# Sequence edits in a two-helix minibinder against the adapter protein ClpS

The surface covered by the binder joins an acidic loop, a neighbouring helical stretch and a second helical stretch lined with greasy side chains. It belongs to the ATP-dependent Clp protease adapter protein ClpS from Bacillota. The binder is a 69-residue minibinder.

Target sequence: MSQVKKEQSKKTGIKIKFKEPSLYDVIMLNDDFTTMDFVVAILTELFDKNQPEAVELMLKVHKEGQAAVARYPFDIAETKRRAAVERARAEGFPFQLRLDKV

Starting design: SEEEELRILERQLRRARRDLRALARYIKRMRDNPDDRELLVLLYRDLKPREARLERRYRRLRERMEREA

Co-folded model of the target and the binder:
């Protein structure tokens, strides 16, 4: 539960509106230069995948050109996207993540 | 330029070799996921001859440039 107020506030017949934070899919994009081991490391270390899950997602990215790998509120998604891209640039990879609003 | 082409080939070759090593590891570790393992094997079998072609292109270009220097 991130920033939203409880749904339980409605006790008196008065309707109180709560807005859940908008969620974003983190979309991993394929490219011809980023290595498979880097992709798996990003998925396990930044996106909390175990190794079989990370390999499966890496294969999906390779096969389909992209895959949704995680879902978070914007600030968390953007922080992880930037951290991943920073690591990629440090190794000279053009690796990209896109955030799609759910 | 030939120098730029050589750098591109070297980078592609290094990446192909890294991916072959990673694929071998994943094939070994994914024994309980036969469909995923089969796809990994197919990727390995596709990449291995591509790595060989990159190696030949890199070697030929490097040798030509060394003779011309």

On the target, the loop residues are D31 to T35, with G92 and F93 close by; the helical residues are M36, D37 and a set between Q51 and H62. In the starting design, helix 1 of the binder crossed the loop with R15, R18 and D19, then reached V55 and M58 with Y26 and P52 with M30. Helix 2 laid L39, L40 and L43 along L59 and H62, and its D36 sat near the target's E56, a like charge.

All structures and rankings here come from computer models, so each effect on binding is a prediction, not a measurement. Each trial was compared with the working design, meaning the best-ranked sequence up to that point.

## 1. Trial 1: D19W/R25H/R29S

The edits D19W, R25H and R29S, all on helix 1, ranked far lower than the starting design, which stayed the working design. D19 had packed on T35 and M36 and hydrogen-bonded to the backbone of M36, R29 had hydrogen-bonded to Q51, and R25 had only grazed D37. The model could not place the edited binder reliably, so no new contacts can be read. Tryptophan cannot replace the acid's charge, which may have contributed, but the three edits were not separated.

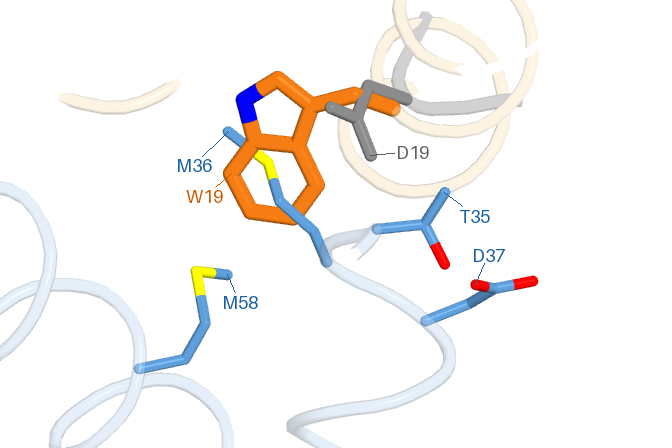
Close-up of D19W laid onto the earlier design's pose, with the old side chain in gray, the new one in orange and target residues T35, M36, D37 and M58 in blue. The close-ups each come from a single predicted structure, whose polar contacts are dashed; the text counts only contacts that most of the models share.

## 2. Trial 2: R11I/R15E/Y26R

R11I, R15E and Y26R, again on helix 1, ranked far lower, and the working design was kept. R15 had packed on F33, T35 and F93 and hydrogen-bonded to the backbone of G92; Y26 had packed on V40, V55 and M58; R11 had touched F33 lightly. The edited complex had no trustworthy pose. R15E puts a negative charge near an acidic loop, and Y26R puts a positive one among greasy residues; either could plausibly have hurt.

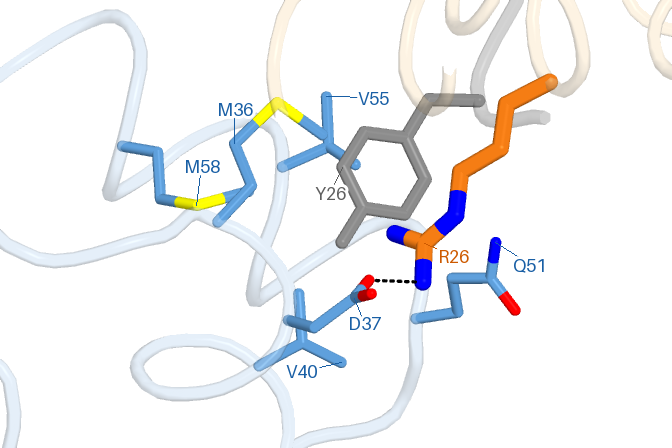
Close-up of Y26R with target residues M36, D37, V40, Q51, V55 and M58.

## 3. Trial 3: N33D/L43A

With N33D in the loop between the helices and L43A on helix 2, the design ranked higher and became the working design. N33 had been only a light neighbour of P52, and D33 had no steady contact. L43 had packed on H62, while A43 just reached L59. Elsewhere, I8 and Q12 now packed on F33 and R15 hydrogen-bonded to the backbone of D31, whereas R18 lost its salt bridges with D37 and E91, and L39 its packing on L59. The gains at the loop may have outweighed the losses, but the pair was not separated.

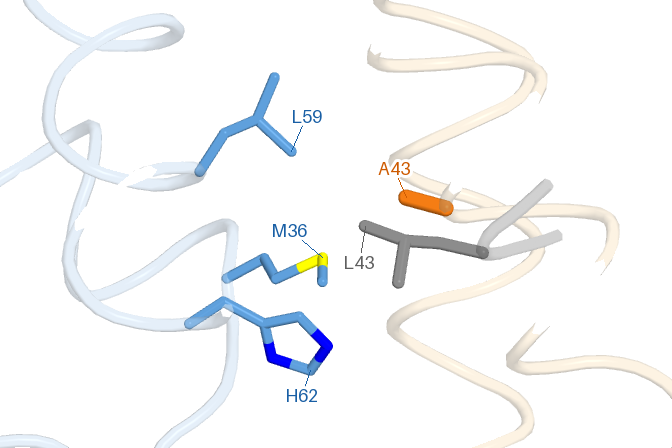
Close-up of L43A with target residues M36, L59 and H62.

## 4. Trial 4: L40W

The single edit L40W, on helix 2, ranked far lower and was not carried forward. L40 had packed on V55 and L59. No dependable pose was found for W40. A likely reason is size: tryptophan is much bulkier than leucine and may not fit between the helices and this surface.

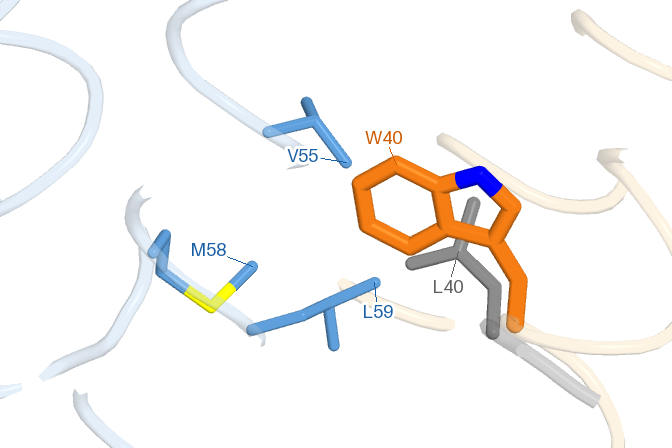
Close-up of L40W laid onto the earlier design's pose, with target residues V55, M58 and L59.

## 5. Trial 5: Y26L/P34G

Y26L on helix 1 and P34G on helix 2 ranked far lower together, leaving the working design unchanged. Y26 had hydrogen-bonded to D37 and packed on V40, V55 and M58; L26 packed on M36, D37 and V40 instead. Position 34 had no steady contact before or after. R11 and R15 also lost their packing on F33, and R11 its hydrogen bond to the backbone of G92. Glycine is flexible and may have loosened helix 2, though the pair leaves the cause open.

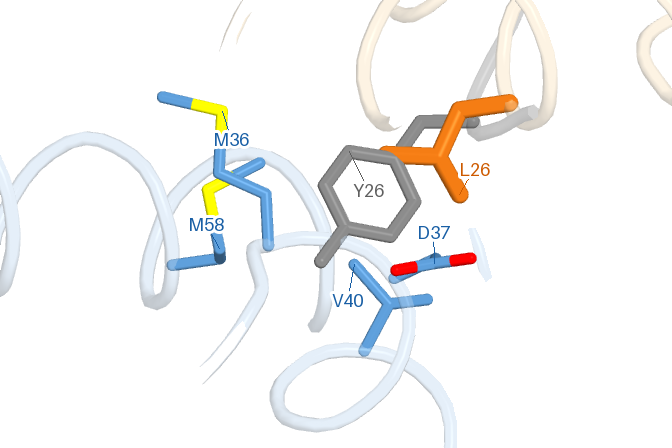
Close-up of Y26L, with the old binder laid onto the new pose and target residues M36, D37, V40 and M58.

## 6. Trial 6: D19Y/M30L/L40W

D19Y and M30L on helix 1, with L40W on helix 2, ranked far lower; the working design stood. D19 had held the backbone of M36 and packed on that residue, M30 had packed on P52 and V55, and L40 on V55 and L59. None of the replacements could be placed with confidence. L40W had already ranked far lower alone, so its bulk probably contributed, and the other two edits cannot be judged from this result.

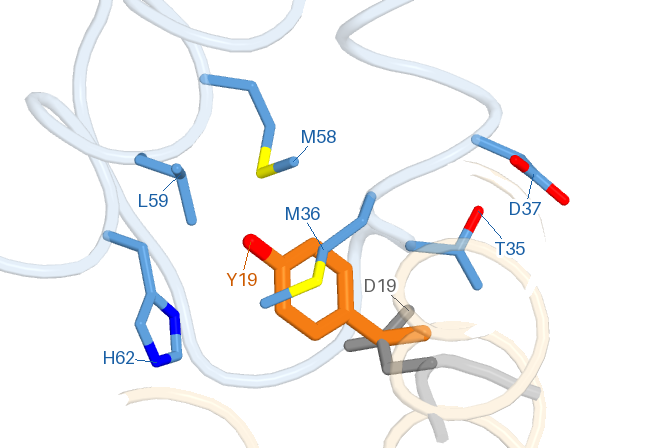
Close-up of D19Y laid onto the earlier design's pose, with target residues T35, M36, D37, M58, L59 and H62.

## 7. Trial 7: M30I/D36H/L40Y

M30I on helix 1, with D36H and L40Y on helix 2, also ranked far lower and was dropped. M30 had packed on P52 and V55, L40 on V55 and L59, and D36 had sat near the like-charged E56. The model offered no reliable arrangement for the new side chains. Tyrosine is larger and more polar than leucine, which may suit the greasy V55 and L59 poorly, but the edits were not tested apart.

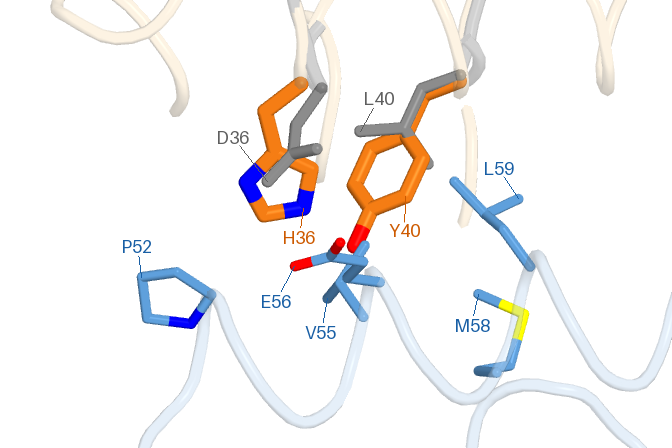
Close-up of L40Y and D36H laid onto the earlier design's pose, with target residues P52, V55, E56, M58 and L59.

## 8. Trial 8: R11V/M30L

R11V and M30L, both on helix 1, ranked lower, so the working design did not change. V11 still packed on F33, but the hydrogen bond from R11 to the backbone of G92 was gone, as valine's side chain cannot form one. L30 kept V55 and lost P52. Either loss could account for the drop.

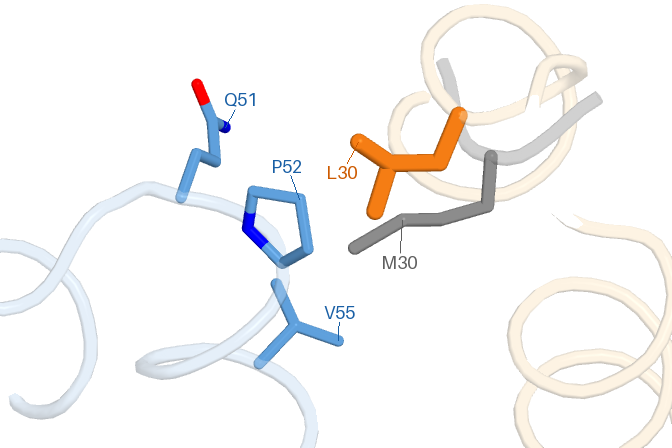
Close-up of M30L with target residues Q51, P52 and V55.

## 9. Trial 9: R25I

R25I, alone on helix 1, ranked lower and was set aside. R25 had formed a salt bridge with D37; I25 had no steady contact with the target. R18 picked up salt bridges with D37 and E91 and a hydrogen bond to T35, while I8 lost F33 and Y26 its hydrogen bond to D37. Isoleucine carries no charge to pair with D37, and R18's new contacts apparently did not make up for that.

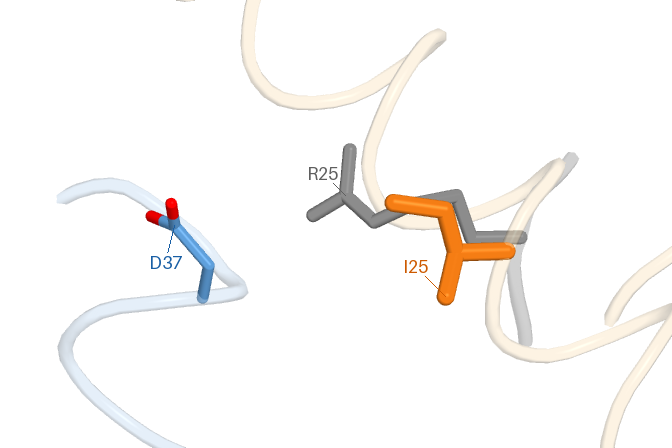
Close-up of R25I with target residue D37.

## 10. Trial 10: R15W

R15W, a single edit on helix 1, ranked far lower, and the working design kept its arginine. R15 had packed on D32, F33, T34 and T35 and hydrogen-bonded to the backbone of D31, D32 and T34. W15 had no pose worth trusting. Tryptophan is aromatic but uncharged, so it probably gives up the attraction to the acidic D31 and D32.

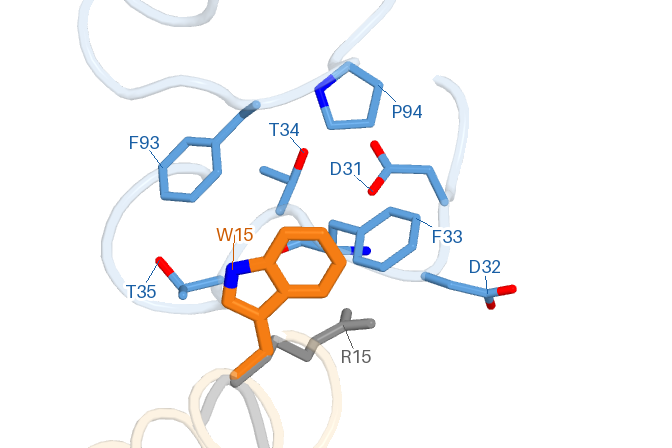
Close-up of R15W laid onto the earlier design's pose, with target residues D31, D32, F33, T34, T35, F93 and P94.

## 11. Trial 11: R15K

R15K, at the same helix 1 position, ranked far higher and became the working design. K15 packed on D32, F33 and T34 and kept a hydrogen bond to the backbone of T34, but not those to D31 and D32. Q12 gained packing on D32. Lysine preserves the positive charge beside the acidic loop; why it should outrank arginine by so much is not explained by these contacts.

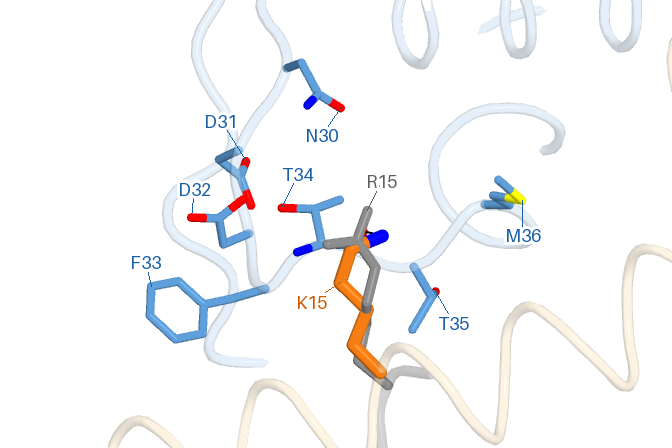
Close-up of R15K with target residues N30, D31, D32, F33, T34, T35 and M36.

## 12. Trial 12: K15F/L23Y/L40G

K15F and L23Y on helix 1, with L40G on helix 2, ranked far lower and went no further. K15 had its contacts with D32, F33 and T34, L23 had packed on M36, and L40 on V55 and L59. The edited design could not be positioned dependably. K15F removes the charge facing the acidic loop and L40G removes a greasy side chain, so both are plausible causes, though neither was isolated.

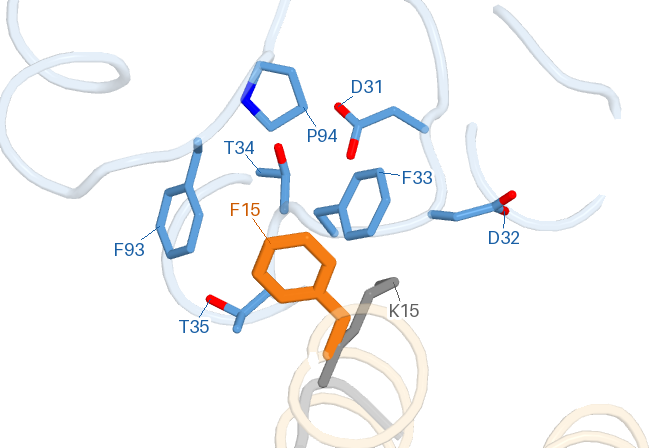
Close-up of K15F laid onto the earlier design's pose, with target residues D31, D32, F33, T34, T35, F93 and P94.

## 13. Trial 13: Y26L/M30F/D36L

Y26L and M30F on helix 1, with D36L on helix 2, ranked higher, and all three entered the working design. L26 packed on V55 alone, giving up Y26's hydrogen bond to D37 and its packing on V40 and M58. F30 packed on Q51 and P52 where M30 had covered P52 and V55. L36 packed on P52, V55 and E56. D36L also removed an acid from beside E56, which may have helped, but the credit belongs to the set.

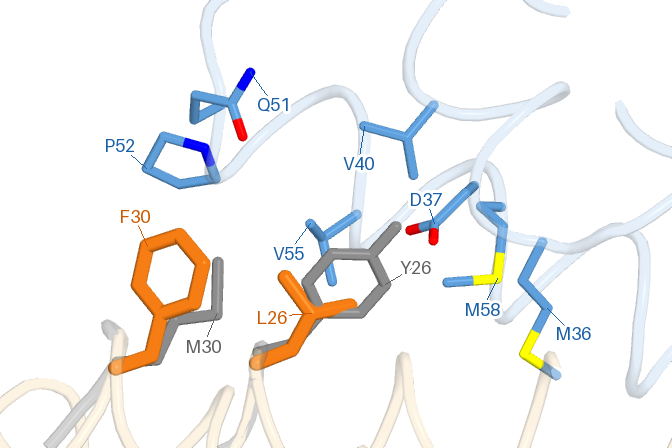
Close-up of Y26L and M30F with target residues M36, D37, V40, Q51, P52, V55 and M58.

## 14. Trial 14: F30Y/L40M

F30Y on helix 1 and L40M on helix 2 ranked about level with the working design, which was retained. Y30 kept P52 but lost Q51, and M40 packed on V55 and L59 just as L40 had. R11 gained a hydrogen bond to the backbone of G92, and D46 one to H62. Both edits are modest in size and leave the packing largely intact, which fits the even result.

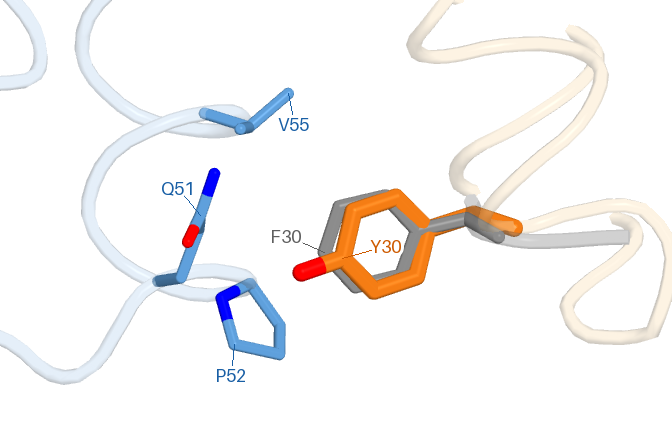
Close-up of F30Y with target residues Q51, P52 and V55.

## 15. Trial 15: I8M/R11W/L40Y

I8M and R11W on helix 1, with L40Y on helix 2, ranked far lower, and the working design was untouched. I8 and R11 had both packed on F33, and L40 on V55 and L59. No credible pose emerged for the edited binder. Two of the edits bring in large aromatic rings, which may have been too bulky, but their effects cannot be told apart.

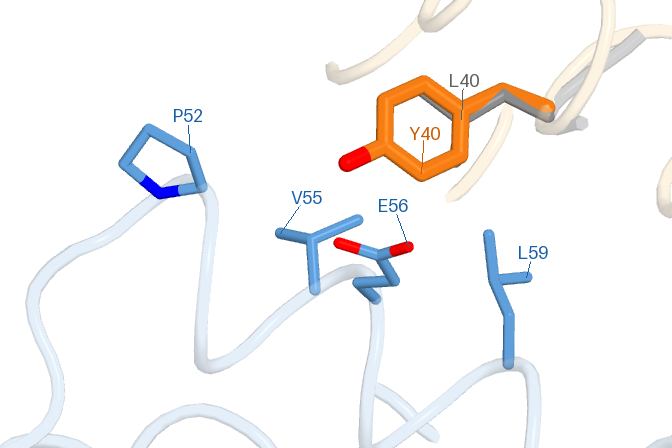
Close-up of L40Y laid onto the earlier design's pose, with target residues P52, V55, E56 and L59.

## 16. Trial 16: R11K

R11K, alone on helix 1, made essentially no difference to the ranking, and the working design kept R11. K11 packed on F33 as the arginine had, and R29 gained a hydrogen bond to Q51. The two side chains share a positive charge and a long, flexible shape, which probably explains the tie.

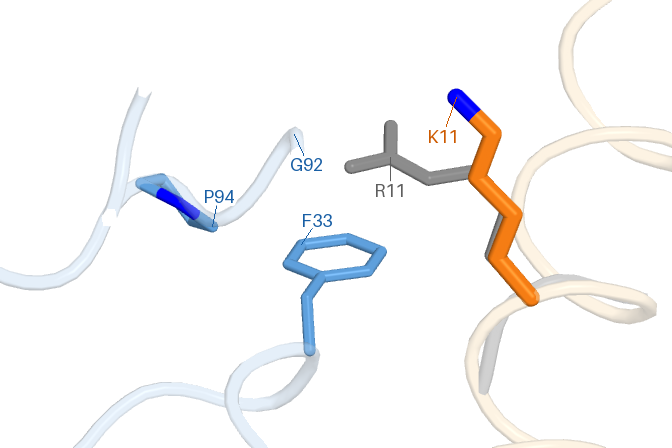
Close-up of R11K with target residues F33, G92 and P94.

## Resulting design

The best-ranked sequence was the working design set in trial 13. It differs from the start by R15K, Y26L, M30F, N33D, D36L and L43A, ranked far higher than the start, and has a confidently modelled interface.

Final design: SEEEELRILERQLRKARRDLRALARLIKRFRDDPDLRELLVLAYRDLKPREARLERRYRRLRERMEREA

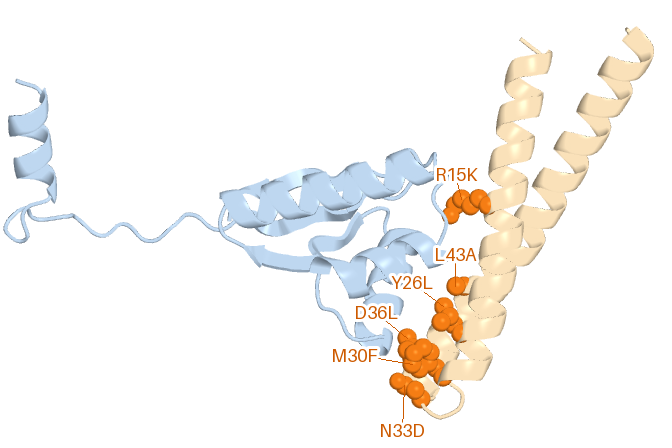
The whole final complex, with the target in pale blue, the binder in pale orange and the side chains that differ from the start as orange spheres.

## What this target wants from a binder

The predictions favor a positive charge at binder position 15, against the target's D31 to T34 loop. Lysine ranked far above arginine there, tryptophan alone ranked far lower, and glutamate and phenylalanine appeared only in sets that failed. Position 25 also favors a positive charge, to pair with D37. Position 11 accepts arginine or lysine over F33.

Position 40 calls for a mid-sized greasy side chain against V55 and L59. Leucine served well and methionine was tolerated alongside F30Y, while tryptophan ranked far lower alone; tyrosine and glycine are suspect, though tested only in combination. Around P52 and V55, the set of L26, F30 and L36 was favored, without showing which of them matters most. Keeping D19 near M36 is the cautious choice, since its aromatic replacements were seen only in failing sets.

What to avoid, then, is bulk at position 40 and the loss of positive charge at positions 15 and 25. An acid at position 36, facing E56, also looks worth replacing, though that rests on a grouped result.